User: What makes a better antibody Fv against the MmcQ/YjbR family DNA-binding protein from Cellulomonadaceae, and where does my starting design sit on it?

Target, possibly one domain of the protein: MPATAFPEHAWLVDLVDELPGARAADQPAWDAVVLWIGDKMFGTIGTDGRGRDLLTLKLPPEDGEALRQAHAFVEPGYRLNKRHWTSVVLADPGAHRDLLAELVEDSYHCLLATLPRWRRREIGLLA

Starting Fv: VH: QITLKESGPTLVKPTQTLTLTCTVSGFYRSYYQVNWIRQPPGKALEWLGVIAGDETTNYNAAFMSRLTITKDNSKNQVVLTMNNMDPVDTATYYCARSGYKGLSDGLIYWGQGTLVTVSS VL: DIQMTQSPSSLSASVGDRVTITCKASQDIYDDVAWYQQKPGKAPKLLIYDASNRHTGVPDRFSGSGYGTDFTFTISSLQPEDIATYFCQQDYYYPFTFGQGTKLEIK

In silico complex, binder last:
């Protein structure tokens, strides 16, 4: 059931799978794990052309910009819209698990805010 | 303390484009969704649309052909643009937000509103 | 669009009275109803969300109930400062829609 394409990052897969209505799924055609709420993507785990594993997340543009200014290991989103998507180099020593978990949860809540209540009920977030 | 304030012209001629700005103070990440609502004099409130933190928009279909909502995060501003104004569009325009993640807590934070009159 | 039919359209009551206002949704919206108070010249204030939950700081005399299509808003003991117009709103489905309002006057 859990995504298996990046076993060294299984803790991120587990974190996402524990968020209500969210799931991490292998996407073999992209050589990636995709992070979903319903049919909406909010992130990926994948490898760039330099062989670095990246966590890429949709964030409010100003939050993504602030992160990139604060951390050299945070870069514009790999292969995605650079204004809305932000990538974190997972192997960097500064990419602590607490930071990554916070960013995943922020991205998840950012996407939830786009969903009206009927949609959240449809995907099992509300009773 | 989160506050919202609408600014822009109070008088617009028919066929002109209305541009209103909602300035958000005391900004917090979980409050990134801003709604625009209007109230014609003596009538019910009408929801116009919403913009989320990621700039995703949803519009009331009745206004969608002439309505655009955008963000300028560097200025903490949300902008309403409504084309081809008509006297029936005369109303008090409000920006408003929920106080919680998502839409579950109703609209807690409202601007004071700005009356826009559309007249020749 | 989901129509919210609010009744009565106006109401006159005495201090201390129990006041009841109803909204009927044109389809099942679960408990996705909010109630607002609006005083003349002011923006609406949220009183009740999710049909029955009081917003922080709202006096205990204000309450709401309902599920599905029929919703009730109650002021248990009317106070002079409660003169206002009251609106229900559904937040289940876009576009969000409001009742036409109930104008409350105090004798």
């Amino acid at each position: 059931m859990p995504a298996t394409a990046f076993p060294e990052h299984a803790w991120l897969v587990d974190l996402v799978d524990e968020l209500p209505g969210a799931r991490a799924a292998d996407q073999p055609a992209w050589d990636a794990v995709v992070l979903w709420i319903g049919d909406k993507m909010f992130g990926t785990i994948g490898t760039d052309g330099r062989g670095r594993d990246l966590l890429t997340l949709k964030l409010p543009p100003e939050d993504g910009e602030a992160l990139r200014q604060a951390h050299a290991f945070v870069e514009p989103g790999y292969r995605l819209n650079k204004r809305h998507w932000t990538s974190v180099v997972l192997a960097d020593p500064g990419a602590h698990r607490d930071l990554l978990a916070e960013l995943v949860e922020d991205s998840y809540h950012c996407l939830l805010a786009t969903l009206p209540r009927w949609r959240r009920r449809e995907i099992g977030l509300l009773a | 303390q989160i506050t919202l304030k609408e600014s822009g012209p109070t008088l617009v001629k028919p066929t002109q484009t209305l541009t209103l700005t909602c300035t958000v103070s005391g900004f917090y990440r979980s409050y990134y969704q801003v709604n625009w609502i209007r109230q014609p004099p003596g009538k019910a409130l009408e929801w116009l649309g919403v913009i989320a933190g990621d700039e995703t928009t949803n519009y009331n279909a009745a206004f969608m052909s002439r309505l655009t909502i955008t963000k300028d995060n560097s200025k903490n501003q949300v902008v309403l643009t409504m084309n081809n104004m008509d006297p029936v569009d005369t109303a008090t325009y409000y920006c408003a937000r929920s106080g919680y993640k998502g839409l579950s807590d109703g609209l807690i934070y409202w601007g004071q509103g700005t009356l826009v009159t559309v007249s020749s | 669009d989901i129509q919210m039919t609010q009744s009565p359209s106006s109401l006159s009551a005495s201090v201390g009275d129990r006041v009841t206002i109803t909204c009927k949704a044109s389809q099942d919206i679960y408990d996705d109803v909010a109630w607002y108070q609006q005083k003349p010249g002011k923006a609406p204030k949220l009183l009740i969300y999710d049909a029955s939950n009081r917003h922080t700081g709202v006096p205990d005399r204000f309450s709401g109930s309902g599920y599905g299509t029929d919703f009730t808003f109650t002021i248990s003991s009317l106070q002079p400062e409660d003169i206002a117009t009251y609106f229900c709103q559904q937040d289940y489905y876009y576009p969000f829609t409001f009742g036409q309002g109930t104008k409350l006057e105090i004798k």

Advisor: The site is mostly helical. It includes a basic stretch with Arg117, Trp118, Arg120 and Arg121, a patch of small side chains at Cys110, Ala113 and Thr114, and a region of mixed charge around Lys58, Glu62 and Asp63.

All structures and binding outcomes here are computed, not measured. Antibody residues carry H: or L: for the heavy or light chain, target residues have no prefix, and numbering is sequential along each chain.

User: What does H:A52F do?

Advisor: H:Ala52, in CDR-H2, rests against Thr114. With phenylalanine there, the modelled interface improves, and this mutant becomes the baseline. The ring reaches both Ala113 and Thr114, although H:Gln33 loses its hydrogen bond to the Ala113 backbone. Small target side chains leave room for a larger partner, and covering them probably outweighs the lost bond.

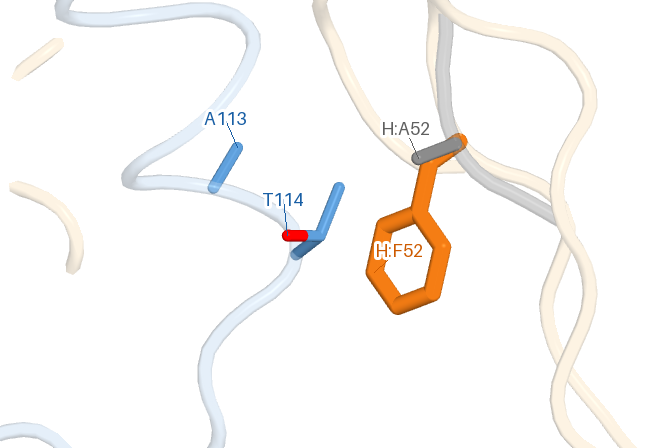
H:A52F is shown with Ala113 and Thr114, with the old side chain in gray, the new one in orange and target residues in blue. In every panel, a dashed line is a polar contact in that particular model; the text counts only contacts that most of the models share.

User: How about H:G53A with H:T56V?

Advisor: Both lie in CDR-H2, where H:Gly53 grazes Pro60, Pro61 and Cys110, and H:Thr56 just reaches Thr114. The modelled interface deteriorates sharply, so the baseline stays. No reliable binding arrangement emerges, which leaves no new contacts to read. Crowding at H:53 or the missing hydroxyl at H:56 could matter, but this pair cannot separate them.

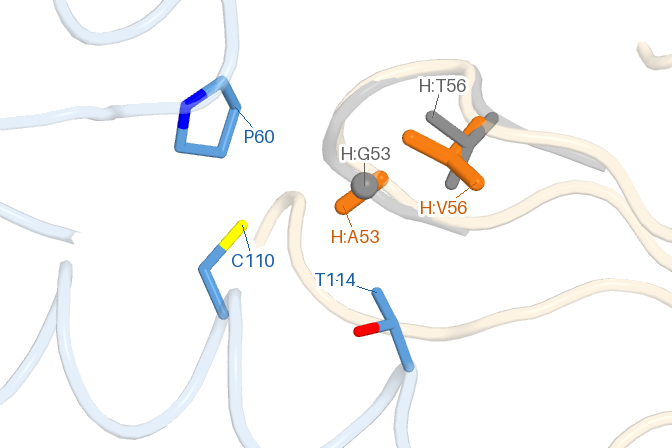
H:G53A and H:T56V are shown with target residues Pro60, Cys110 and Thr114.

User: And H:D105Q together with L:D32E?

Advisor: H:Asp105 in CDR-H3 lies against Arg117. So does L:Asp32 in CDR-L1, which forms salt bridges with Arg117 and Arg121. This mutant's modelled interface deteriorates greatly, and it is dropped. The antibody cannot be placed with confidence. One mutation removes a negative charge and the other moves one outward, so either might upset the pairing with the arginines.

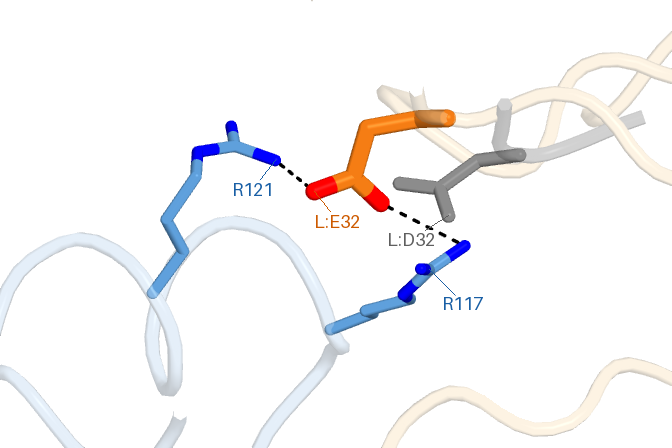
L:D32E is shown with target residues Arg117 and Arg121.

User: What happens with H:K101Q and L:Y94V?

Advisor: H:Lys101 in CDR-H3 brushes His109, while L:Tyr94 in CDR-L3 sits against Pro116. A large deterioration of the modelled interface follows, and neither mutation is kept. The prediction offers no trustworthy placement. Aromatic rings stack well on proline and valine may be too short to substitute, though the lysine change could also contribute.

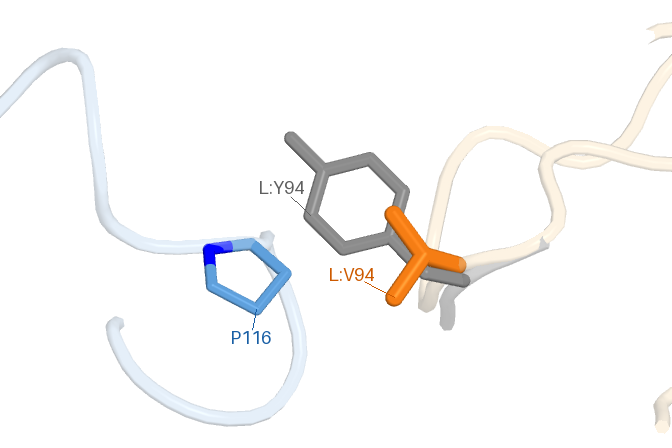
L:Y94V is shown with target Pro116, with the mutant laid onto the baseline's pose.

User: What about H:Y31F with L:Y30I?

Advisor: H:Tyr31 in CDR-H1 contacts His109 and Cys110, and L:Tyr30 in CDR-L1 leans on Arg121. The modelled interface deteriorates, so both tyrosines stay. L:Ile30 still meets Arg121, but H:Phe31 leaves its partners and only skims Pro60 and Glu62. Next door, H:Ser30 switches its hydrogen bond from Asp63 to Glu62. The H:Tyr31 hydroxyl may help position this loop, although its effect is not isolated.

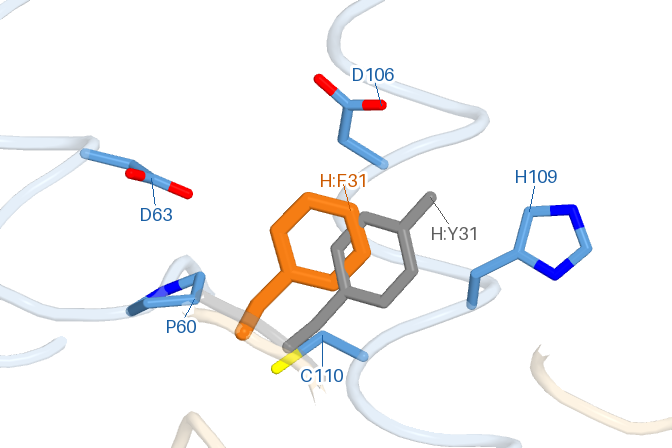
H:Y31F is shown with target residues Pro60, Asp63, Asp106, His109 and Cys110.

User: What does H:S30K do?

Advisor: H:Ser30 nestles against Pro60 and Glu62 and hydrogen bonds to Asp63. With lysine the modelled interface deteriorates, and serine is retained. H:Lys30 finds no lasting partner, and framework residue H:Asn73 loses its hydrogen bond to Glu62. Despite the nearby acids, lysine is probably too long for a spot that suits a short hydrogen bond donor.

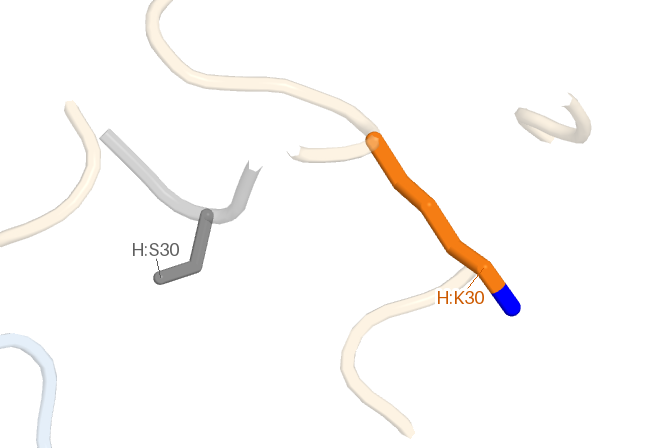
H:S30K is shown with the old binder laid onto the new pose and no target residue close enough to draw.

User: How do H:Y100F and L:Y93R fare together?

Advisor: H:Tyr100 in CDR-H3 has no consistent target contact, and L:Tyr93 in CDR-L3 lies against Trp118. Here the modelled interface improves, and both mutations join the baseline. H:Phe100 still lacks a steady partner, L:Arg93 keeps the Trp118 contact, and L:Tyr92 gains a backbone-to-backbone hydrogen bond with Arg117. Arginine can lie favorably along a tryptophan ring and may help CDR-L3 settle, but the gain belongs to the pair.

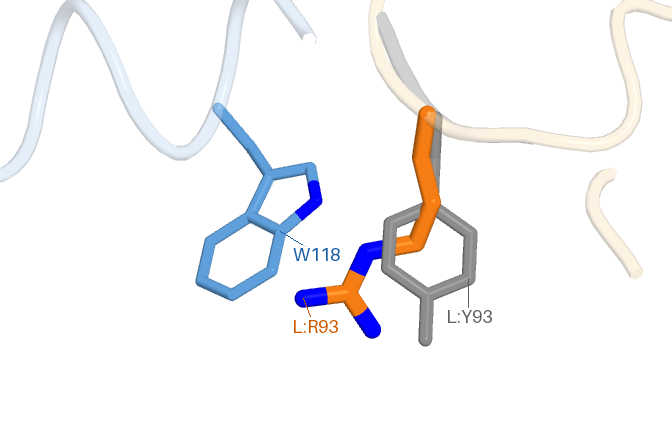
L:Y93R is shown with target Trp118.

User: And H:L103Q with L:R93L?

Advisor: H:Leu103 in CDR-H3 touches Leu112 and makes backbone hydrogen bonds with Arg117 and Arg120, while L:Arg93 rests on Trp118. The modelled interface deteriorates, leaving the baseline as it is. H:Gln103 only grazes Arg117, L:Leu93 stays on Trp118, and H:Asp54 no longer fits closely against Lys58. Losing the hydrophobic leucine contact and its accompanying bonds is a plausible cause, though removing the arginine may also cost something.

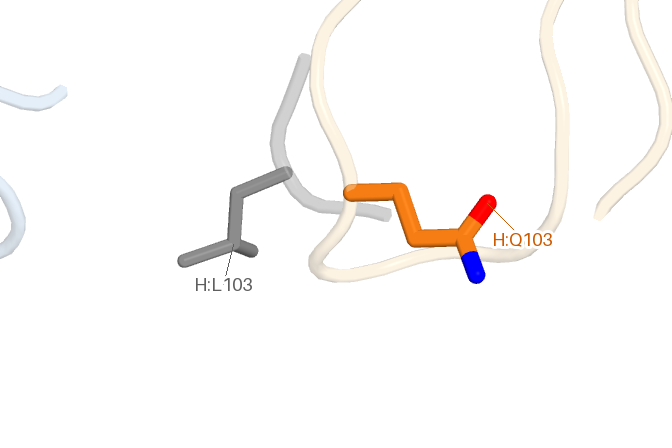
H:L103Q is shown with the old binder laid onto the new pose and no target residue near enough to appear.

User: What about H:D54S?

Advisor: H:Asp54 in CDR-H2 lies against Lys58 and forms a salt bridge with it. The modelled interface is essentially unchanged, and the baseline keeps aspartate. H:Ser54 makes a backbone hydrogen bond to His84, and H:Thr56 settles onto Thr114. H:Arg29 trades its Asp106 salt bridge for contact with Glu62 and Asp63, while H:Leu103 loses its bond to Arg120. Gains seem to offset losses, suggesting that the Lys58 bridge is replaceable.

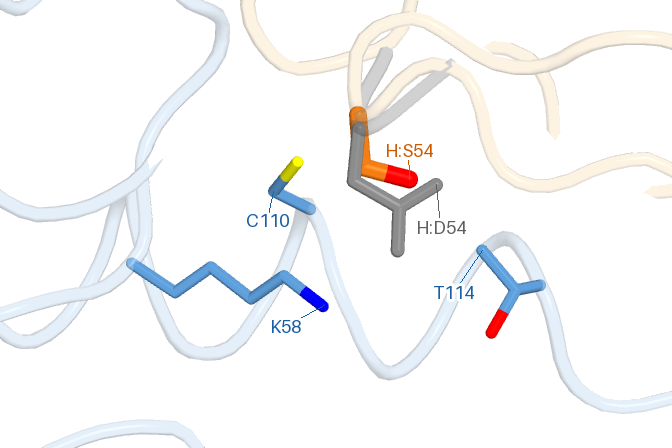
H:D54S is shown with target residues Lys58, Cys110 and Thr114.

User: And H:D54R?

Advisor: This replaces the same aspartate paired with Lys58. The modelled interface deteriorates, and the mutant is set aside. H:Arg54 contacts Lys58, Cys110 and Leu111, but brings its positive charge close to the lysine's. The H:Arg29 bridge to Asp106 and the packing of L:Asp91 against Arg117 also disappear. Since serine is tolerated, repulsion or bulk is a likelier cause than the missing acid.

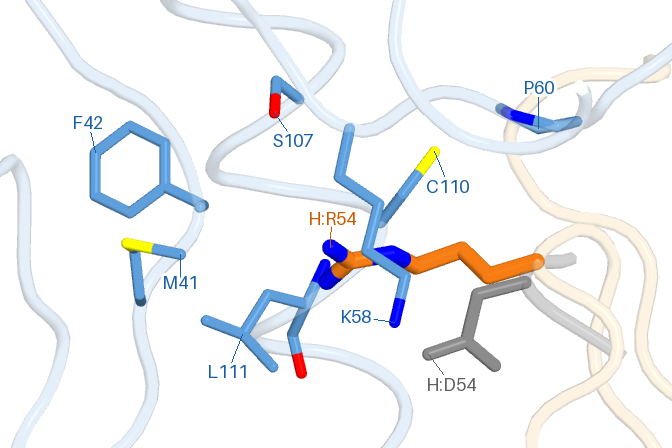
H:D54R is shown with target residues including Lys58, Cys110 and Leu111.

User: What does L:D32E do by itself?

Advisor: L:Asp32 sits against Arg117 and pairs with both it and Arg121. With glutamate, the modelled interface deteriorates severely, so aspartate stays. No dependable pose remains. The charge is the same, which suggests that an extra methylene puts the carboxylate out of register with the arginines. This mutation could account for the earlier result with H:D105Q, whose own effect remains unknown.

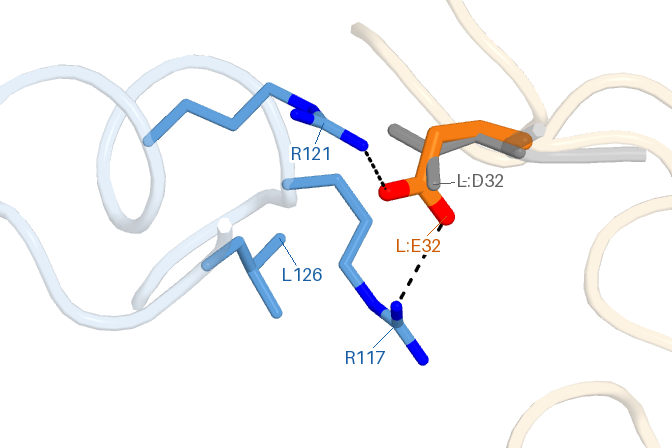
L:D32E is shown with target residues Arg117, Arg121 and Leu126.

User: How about H:F52A with H:G53A?

Advisor: H:Phe52 covers Ala113 and Thr114, and H:Gly53 lightly meets Pro60, Pro61 and Cys110. The modelled interface holds about level, and the baseline stands. H:Ala52 just reaches Thr114, while H:Ala53 rests on Pro60. H:Gln33 regains its bond to Ala113, H:Glu55 hydrogen bonds to His84, and H:Asp54 shifts its packing from Lys58 to Cys110. H:Arg29 loses its Asp106 bridge.

The new contacts may compensate for the missing ring. Alanine can evidently fit at H:53, so the earlier result may reflect H:T56V or crowding beside phenylalanine.

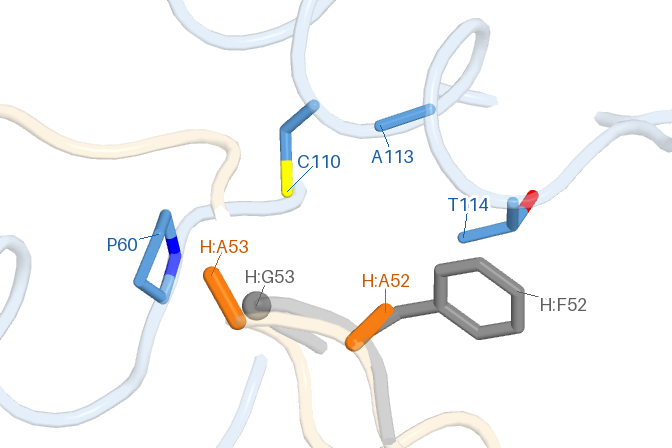
H:F52A and H:G53A are shown with target residues Pro60, Cys110, Ala113 and Thr114.

User: What happens with H:F52Y?

Advisor: H:Phe52 lies over Ala113 and Thr114, and tyrosine adds a hydroxyl to its ring. The modelled interface deteriorates sharply, so phenylalanine remains. H:Tyr52 touches the same residues, and H:Tyr31 gains contact with Asp106. However, H:Arg29 loses its Asp106 bridge, and Arg117 loses both its packing with L:Asp91 and its backbone bond with L:Tyr92. The local contacts do not explain so large a drop; accommodating the hydroxyl may shift the whole antibody.

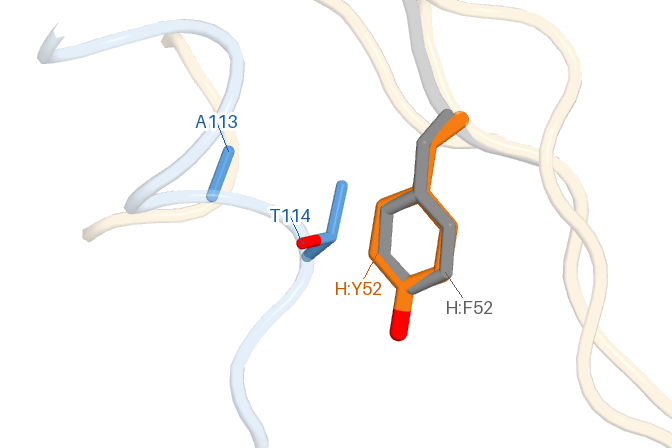
H:F52Y is shown with target residues Ala113 and Thr114.

User: And H:Y32I with H:T56S?

Advisor: H:Tyr32 in CDR-H1 has no stable target contact, and H:Thr56 brushes Thr114. The modelled interface improves, making this mutant the baseline. H:Ile32 likewise has no steady partner, H:Ser56 still brushes Thr114, and H:Leu103 loses its backbone bond to Arg120. These contacts do not explain the gain, and neither mutation can be credited alone.

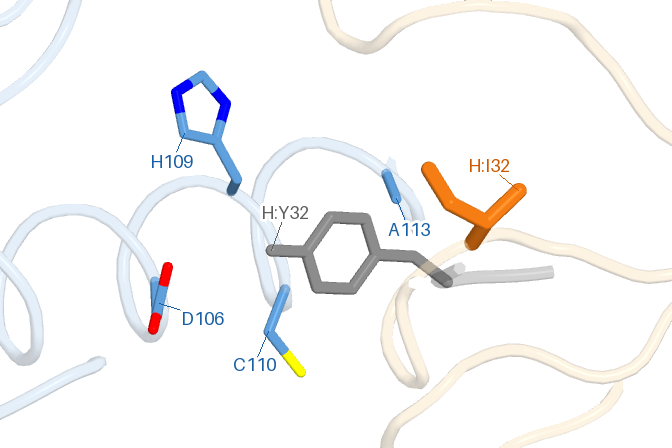
H:Y32I is shown with target residues Asp106, His109, Cys110 and Ala113.

User: Which design is best overall?

Advisor: It is this latest baseline, carrying H:Y32I, H:A52F, H:T56S, H:Y100F and L:Y93R. Its modelled interface improves greatly on the starting design's and is predicted with moderate confidence.

Final Fv: VH: QITLKESGPTLVKPTQTLTLTCTVSGFYRSYIQVNWIRQPPGKALEWLGVIFGDESTNYNAAFMSRLTITKDNSKNQVVLTMNNMDPVDTATYYCARSGFKGLSDGLIYWGQGTLVTVSS VL: DIQMTQSPSSLSASVGDRVTITCKASQDIYDDVAWYQQKPGKAPKLLIYDASNRHTGVPDRFSGSGYGTDFTFTISSLQPEDIATYFCQQDYRYPFTFGQGTKLEIK

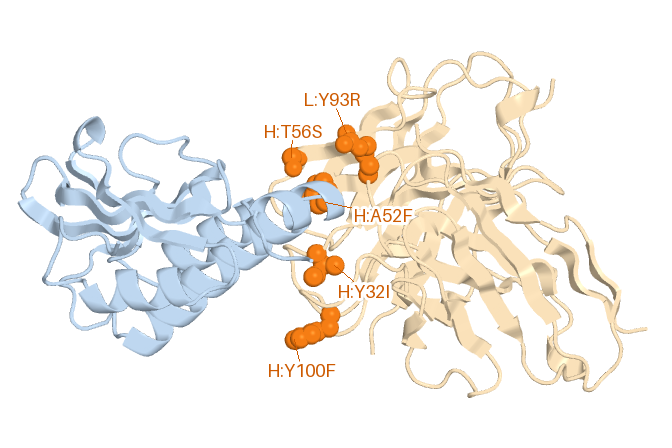
The final complex is shown with the target in pale blue, the binder in pale orange and side chains that differ from the start as orange spheres.

User: What does this target want from a binder?

Advisor: The predictions favor aspartates around its arginines: L:Asp32, L:Asp50 and L:Asp91 at Arg117, L:Asp31 and L:Asp32 at Arg121, and H:Asp105 at Arg120. Beside them, the best design places L:Tyr92 and L:Arg93 against Trp118 and the L:Tyr94 ring on Pro116.

On the heavy chain, they favor phenylalanine at H:52 over Ala113 and Thr114, and a small hydrogen bond donor at H:30 near Asp63. H:Tyr31 and H:Leu103 look worth keeping, although, as with L:Tyr94, the evidence comes from paired mutations. H:54 accepts aspartate or serine.

The predictions disfavor lengthening L:Asp32 to glutamate, adding a hydroxyl to H:Phe52, putting lysine at H:30, or facing Lys58 with arginine at H:54. They favor a close fit as well as complementary charge, so even conservative substitutions need checking.